A leucine surrounded by glutamates sits on a helix of the target, a DSBA-like thioredoxin domain-containing protein from Auxenochlorella protothecoides. A 76-residue minibinder is modelled against this helix and the surface beside it. All structures and outcomes here are computed predictions, and none comes from a binding experiment.

Target sequence: MLRSATEIVWPASSRQEKFAAKVHRVLGNVLMHDAVLRQSLVERYGFAVEEARSIDNLKAFLLWDSYSGHEREAAKELARRKGRLRSAVAGGLGVRNAPLLVFRKSGMSSEEARLESVLEGLAIEDLPSQRGF

Starting binder: QSKFIKRAVKAFKEILPEVKSKVGKNKLIRFFMKKVIQLLKKAGHNVKKLKKKHIKISLLLNQGNDNFDEIIKIIQ

Predicted complex (target, then binder):
């Protein structure tokens, strides 16, 4: 328990972390095994849930991205599929009352920003633009 | 295109160990594939094979796969 004075262990964080981790795992399995969801979200738009968080045991905040670069289209399809996702997650958790799934677009990390800068520099050197003429 | 991909993978492999968490590593892997495909497509290159690799990697990550050596082999 004793660490630096700034490292306080909060009593409920472990339970909520376990809840979020289970939701994340169940959701990943749903996306893999439900052909409708796999085709419409993962294969079409590169949808992925990168992280799950919870501050209670009622909601799961799901940080997502579209790795195909179709964020707007993926968000629309996600909205259409939320009910199917929620039902499938409840089934995977074995609960009667499905948790609320709150989807949030994930942000860029410092490592991602640095990698982007390196890759853009390499593209300038190695991938000359195709000419329009 | 081959030169760019080789150098891109090298840069990715140098940055990946700096990310300590599994969640962060998964996020970086997805970002890498997205950005490489974007840059190649912008330059007019065919990205069909790379998009297939990207889907394969996404399914592995969705399963909770944390065998990052396997994933790096797919990228290469």
């Amino acid at each position: 328990m004793l660490r630096s004075a700034t490292e306080i262990v909060w009593p409920a964080s472990s339970r909520q972390e376990k809840f979020a981790a289970k939701v994340h795992r169940v959701l990943g399995n749903v996306l893999m095994h439900d052909a409708v969801l796999r085709q419409s979200l993962v294969e079409r738009y590169g949808f992925a849930v990168e992280e799950a968080r919870s501050i209670d045991n009622l909601k799961a905040f799901l940080l997502w991205d579209s790795y195909s670069g179709h964020e707007r289209e993926a968000a629309k399809e996600l909205a259409r599929r939320k009910g199917r996702l929620r039902s499938a997650v409840a089934g995977g958790l074995g609960v009667r009352n499905a948790p609320l799934l709150v989807f949030r677009k994930s942000g860029m990390s410092s490592e991602e920003a640095r990698l982007e800068s390196v890759l853009e520099g390499l593209a300038i050197e190695d991938l000359p633009s195709q000419r329009g003429f | 295109q081959s030169k760019f991909i080789k150098r891109a993978v090298k840069a990715f492999k140098e940055i990946l160990p700096e990310v300590k968490s599994k969640v962060g590593k998964n996020k970086l892997i997805r970002f890498f594939m997205k950005k490489v495909i974007q840059l190649l497509k912008k330059a007019g290159h065919n990205v069909k094979k790379l998009k297939k690799k990207h889907i394969k990697i996404s399914l592995l990550l969705n399963q909770g796969n944390d065998n990052f050596d396997e994933i790096i082999k797919i990228i290469q």

That leucine is target L115, which forms a hydrophobic strip with L119, L122, A123 and L127. The binder covers it with F4 and I15 from helix 1 and L28, F32, L39 and L40 from helix 2, while its K3, R7, K27 and K35 pair with the bordering acids. Binder helix 3 reaches target G28, M32 and Y67. Each variant is made from the best design so far and compared with it.

F32→L, in binder helix 2, gives a predicted gain. The phenylalanine lies against target L115 and L119, whereas leucine keeps only L115. Binder F12 now also reaches L115, so the smaller side chain may let the binder helices settle better around that residue. The change is carried forward.

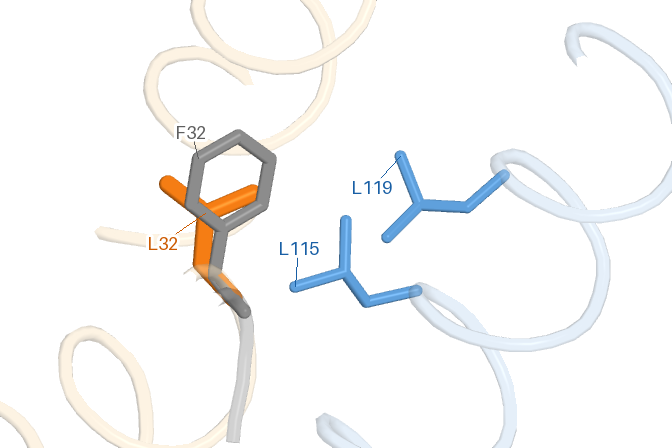
F32→L, with the old side chain in gray, the new one in orange and target L115 and L119 in blue. The close-ups each come from a single predicted structure, whose polar contacts are dashed; a bond that most other predictions lack is treated as absent in the text.

With N26→Q, also in helix 2, predicted binding is weaker. Neither amide makes a lasting contact with the target, so the contacts do not explain the cost of the extra methylene. N26 stays.

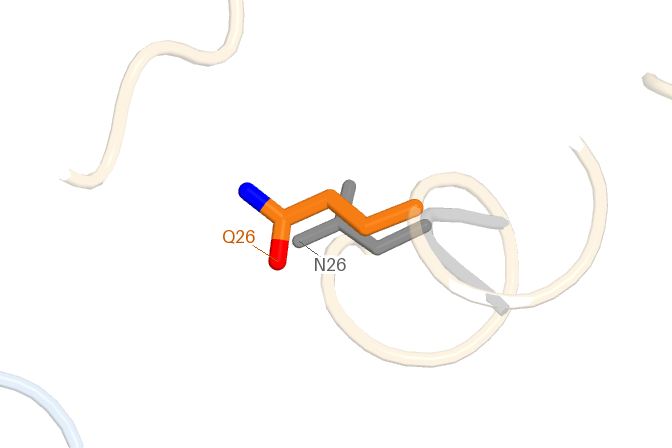
N26→Q, with no target residue near enough to be drawn.

K3→E/K34→D/L59→F brings a large predicted loss and is dropped. In helix 1, K3 gives up its salt bridge to target D126. In helix 2, D34 still meets target Y67 but lacks the lysine's bridge to D65. In helix 3, F59 only grazes target M32, where leucine rested. Putting acids opposite acids is a plausible cause, although the three changes are not separated.

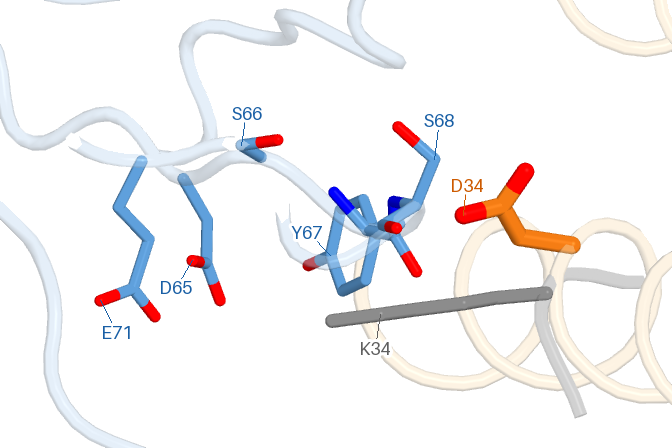
K34→D beside target D65, S66, Y67, S68 and E71.

The variant K22→P/K41→E/L59→F is predicted to bind more tightly and becomes the best design so far. Binder positions 22 and 41, in helix 2, have no stable target partner before or after. F59 keeps the leucine's contact with target M32 and extends to H33. The broader ring may help, but so may effects of proline or glutamate on the binder's own helix. The result also suggests that the charge reversals lay behind the previous loss.

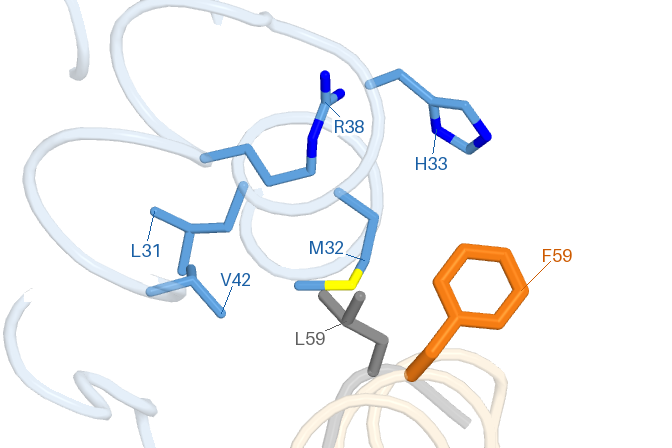
L59→F among target L31, M32, H33, R38 and V42.

I15→Q, in helix 1, is predicted to be tolerated, with no clear gain. Glutamine stays against target R114 and L115 and lets go of E111, while binder L32 picks up target L119. Its methylenes can perhaps stand in for isoleucine where the hydrophobic strip meets charged surface. I15 is retained.

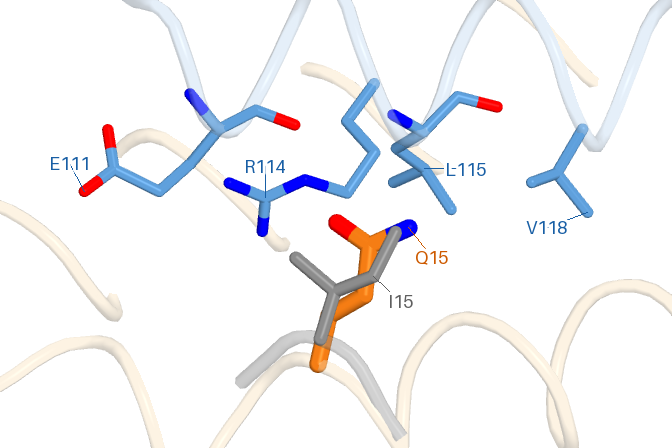
I15→Q near target E111, R114, L115 and V118.

L39→T/L40→I/I55→W is predicted to diminish binding. In helix 2, L39 lies across target L119, E120 and A123, whereas threonine only brushes A123 and L127. I40 preserves the contact with target L127, though binder H45 loses it. In helix 3, W55 adds target M32 and V42 to the isoleucine's E43. A short, polar residue at 39 may uncover too much of the strip, but its share is not isolated. None of the changes is kept.

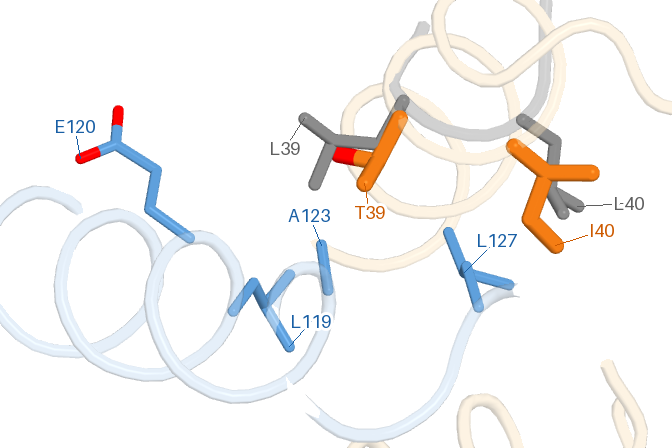
L39→T/L40→I facing target L119, E120, A123 and L127.

Predicted binding is far weaker with R7→Q/F12→I/L28→D, which is set aside. The binder can no longer be placed reliably, so only the old contacts can be read. R7 bridges to target E125 and D126, F12 touches target L115, and L28 sits among target E111, E112 and L115. An aspartate between those glutamates looks especially unfavorable, though losing the arginine could matter as well.

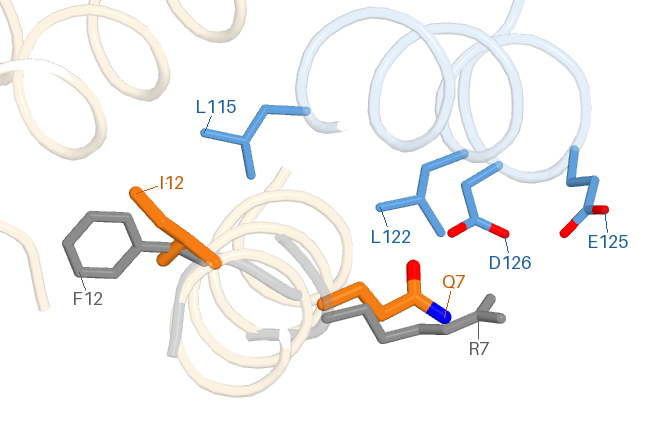
R7→Q/F12→I with target L115, L122, E125 and D126.

R30→V, in helix 2, is predicted to be severely damaging. Valine touches target Y67 just as arginine does, but nearby binder K27 loses its salt bridge to target E112. New contacts from binder L32 and N62 do not make up the difference. Less positive charge near an acidic surface, or valine's poorer fit in a helix, could be responsible. R30 stays.

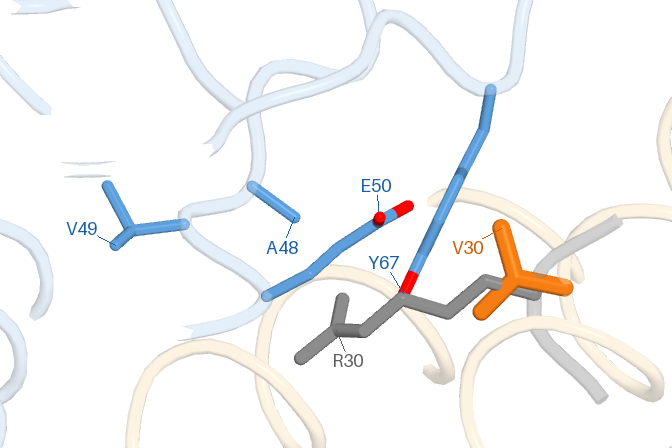
R30→V beside target A48, V49, E50 and Y67.

F31→Y leaves predicted binding about the same. In helix 2, either ring rests on target M108, E112 and E116, and the hydroxyl adds a hydrogen bond to E116. Helix 1 contacts shift too, with binder K3 losing its bridge to target D126, which may offset the new bond. The design keeps F31.

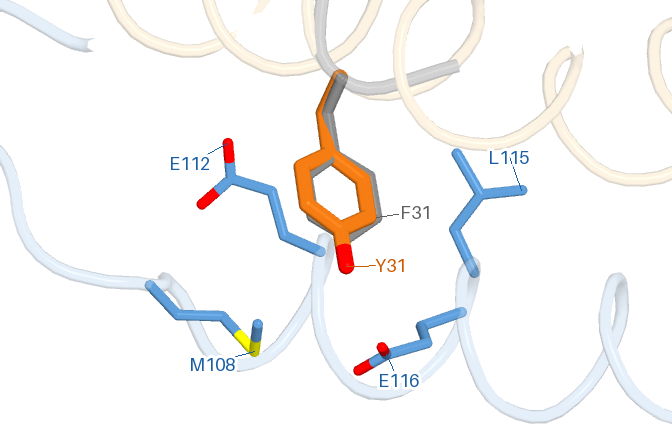
F31→Y against target M108, E112, L115 and E116.

A large predicted loss follows from I55→N in helix 3. Isoleucine leans on target E43, while asparagine makes only glancing contact with V42 and E43. That is a modest difference for so large an effect. A nonpolar side chain may be needed to cover this patch or to support the binder helix, and I55 is kept.

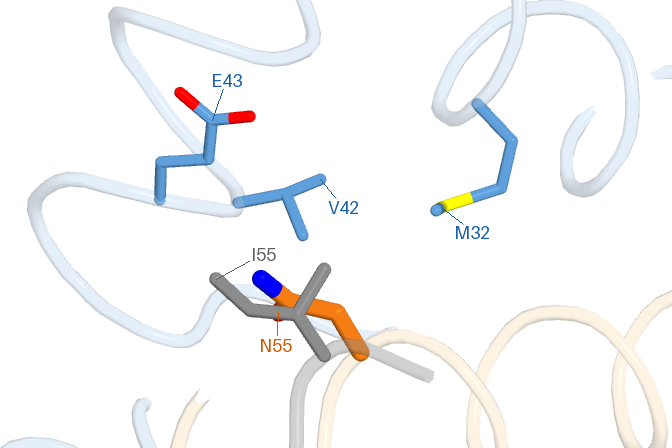
I55→N near target M32, V42 and E43.

H54→Y, at the neighboring position, is predicted to boost binding greatly. Histidine contacts only target Y67. Tyrosine keeps that contact, reaches target G46 and forms a hydrogen bond to its backbone, probably because the longer ring carries a donor far enough to do so. Around it, binder K51 meets target Y67, binder Q38 meets target S68, and binder R30 moves from target Y67 to E50. Binder L32 loosens from target L115. This variant is now the best design so far.

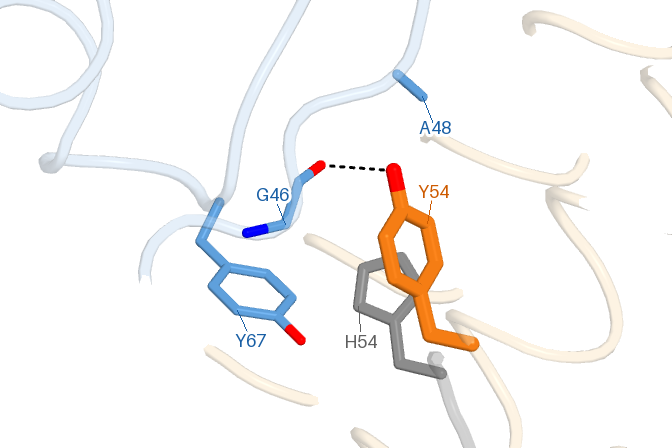
H54→Y with target G46, A48 and Y67.

The helix 1 variant K3→R/A8→M/E18→D is predicted to bind more weakly. R3 scarcely reaches target D126, and the lysine's salt bridge is gone. M8 makes firmer contact with target L119 than alanine does, and D18 preserves the bridge to target R114. Elsewhere binder L32 gains contact with the strip while binder F12 and L40 lose it. The missing bridge or crowding by methionine could each contribute, and the variant is discarded.

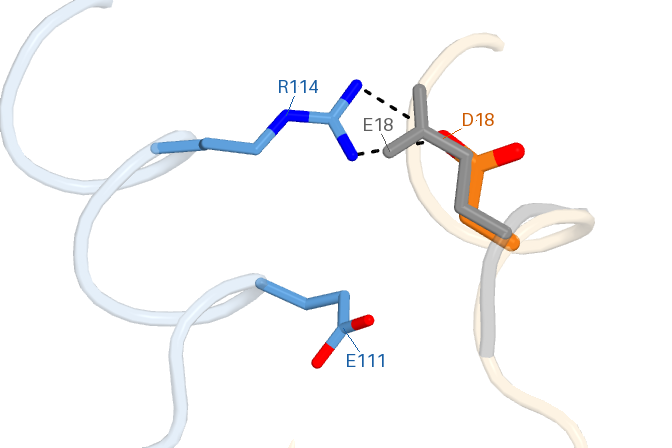
E18→D beside target E111 and R114.

R7→S/L32→M/L39→I makes little difference to predicted binding and is not adopted. Serine trades the arginine's bridges to target E125 and D126 for a hydrogen bond to D126, staying next to L122. M32 reaches target L115, and I39 keeps the leucine's partners while adding target Q130. The R7 bridges therefore seem dispensable in this combination, although gains and losses could be cancelling.

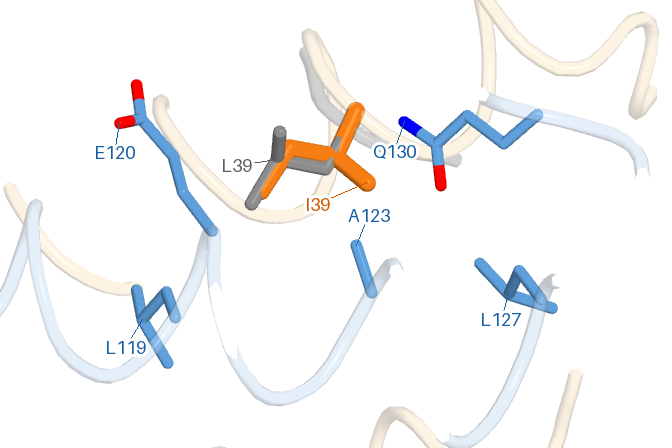
L39→I among target L119, E120, A123, L127 and Q130.

For F12→M, in helix 1, there is neither a predicted gain nor a loss. Methionine takes over the ring's contact with target L115, and binder L32 closes onto target L115 and L119. A flexible hydrophobic chain apparently serves as well as an aromatic one here. F12 remains.

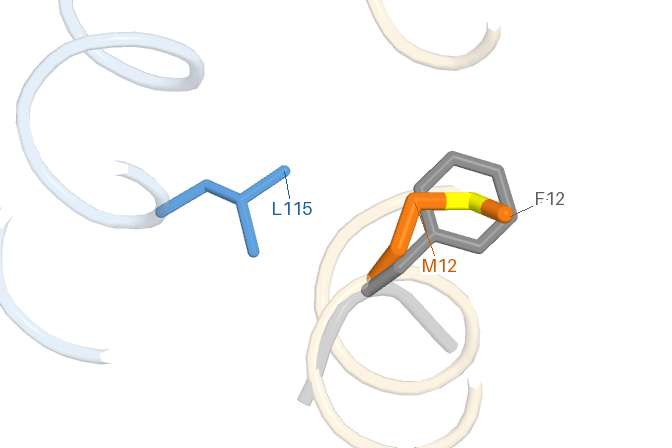
F12→M next to target L115.

F31→Y, now in a binder carrying Y54, is predicted to be tolerated without benefit. Tyrosine again donates a hydrogen bond to target E116. It gives up target L115, which binder L32 picks up. A bond to an exposed glutamate may do little more than replace one to water, which would fit both tests of this change. F31 is retained.

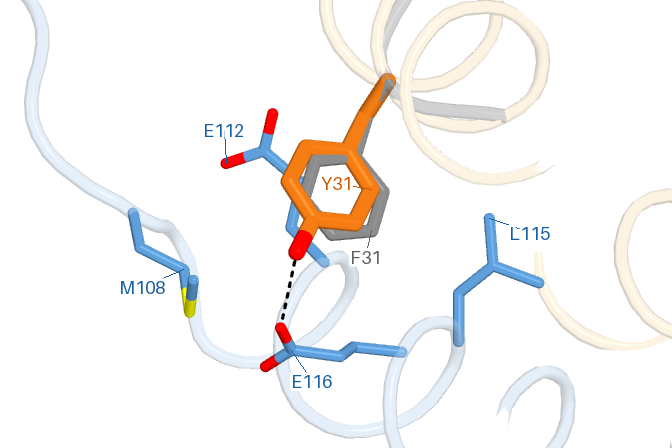
F31→Y with target M108, E112, L115 and E116.

Predicted binding holds level with F59→H in helix 3. Phenylalanine here spans target G28, N29 and M32, while histidine keeps only M32. Binder N62 and Q63 also lose their hydrogen bonds to the target backbone at H24 and R25, suggesting that these outlying contacts add little. F59 stays.

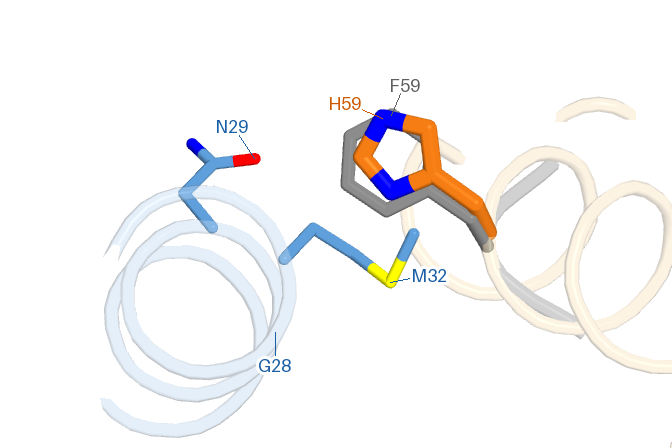
F59→H near target G28, N29 and M32.

N62→D, further along helix 3, is predicted to be neutral. Aspartate keeps a hydrogen bond to the target H24 side chain but loses the one to its backbone, as might be expected once the amide donor is gone. It also touches target G28, and binder R30 gains a bond to the backbone of target V49. These exchanges may balance, and the change is not taken up.

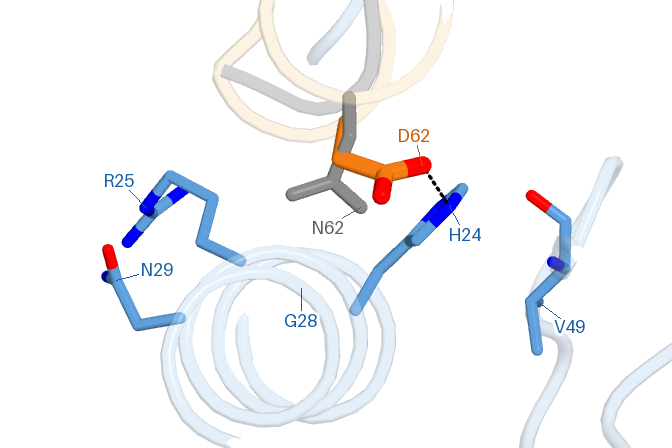
N62→D among target H24, R25, G28, N29 and V49.

With E18→R, in helix 1, predicted binding is essentially unchanged. Glutamate forms a salt bridge with target R114 but lies close to the like charge of E111. Arginine rests against target R114 and meets a like charge there instead. Such a mixed patch probably favors neither sign, and E18 is kept.

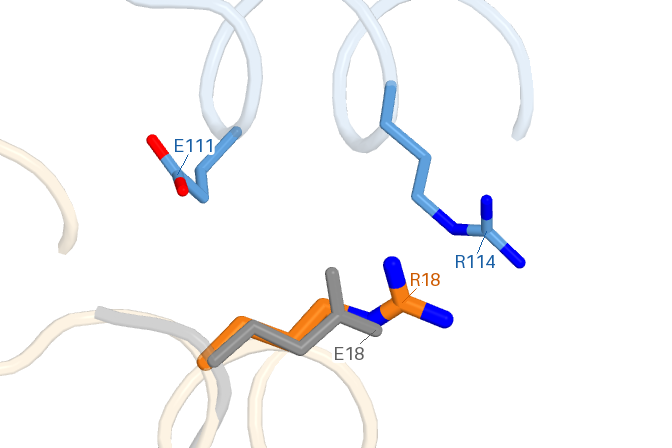
E18→R beside target E111 and R114.

L32→E is predicted to diminish binding sharply and is rejected. Both side chains only skim target L115 and L119, so direct contacts say little. In binder helix 3, N62 and Q63 lose their bonds to the target backbone, but that also happens with F59→H at no predicted cost. More likely, a carboxylate is poorly accommodated among hydrophobic residues that accept phenylalanine and favor leucine.

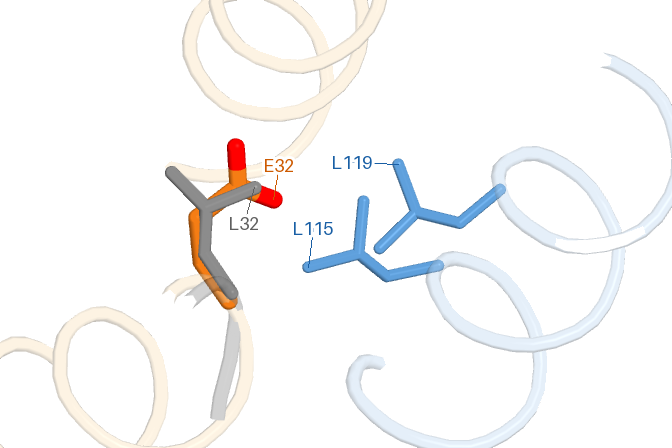
L32→E facing target L115 and L119.

The best design overall carries K22→P/F32→L/K41→E/H54→Y/L59→F. It is predicted to bind far more tightly than the starting binder, and its interface is modelled with confidence.

Final binder: QSKFIKRAVKAFKEILPEVKSPVGKNKLIRFLMKKVIQLLEKAGHNVKKLKKKYIKISFLLNQGNDNFDEIIKIIQ

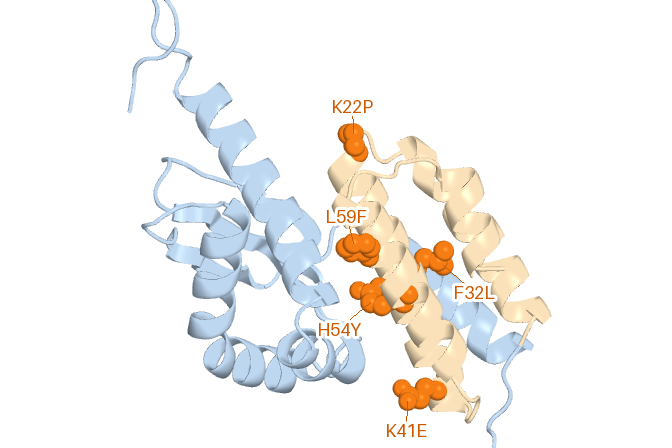
The whole final complex, with the target in pale blue, the binder in pale orange and the side chains that differ from the start as orange spheres.

Against this target, the predictions favor nonpolar cover for the strip from L115 to L127, supplied by binder F4, F12, I15, L28, F31, L39 and L40. There is some latitude, since M12, Q15 and Y31 are each tolerated. At binder position 32, leucine does better than phenylalanine and far better than glutamate, despite its light contact. Around the strip, the favored design sets positive side chains against target acids: K3 and R7 at target D126, K27 at target E50 and E112, K34 at target D65, and K35 at target E116 and E120. Arginine is strongly preferred to valine at binder position 30, while the other basic residues at the interface are not tested singly.

On binder helix 3, the predictions favor tyrosine at 54, able to lie against target Y67 and bond to the G46 backbone, with nonpolar isoleucine beside it at 55. Binder positions 18, 59 and 62 appear more forgiving. The clearest things to avoid are an acid at binder position 32, valine at 30 and a small polar residue at 55. The combined variants also argue, less directly, against acids at 3, 28 and 34 and against a short polar side chain at 39.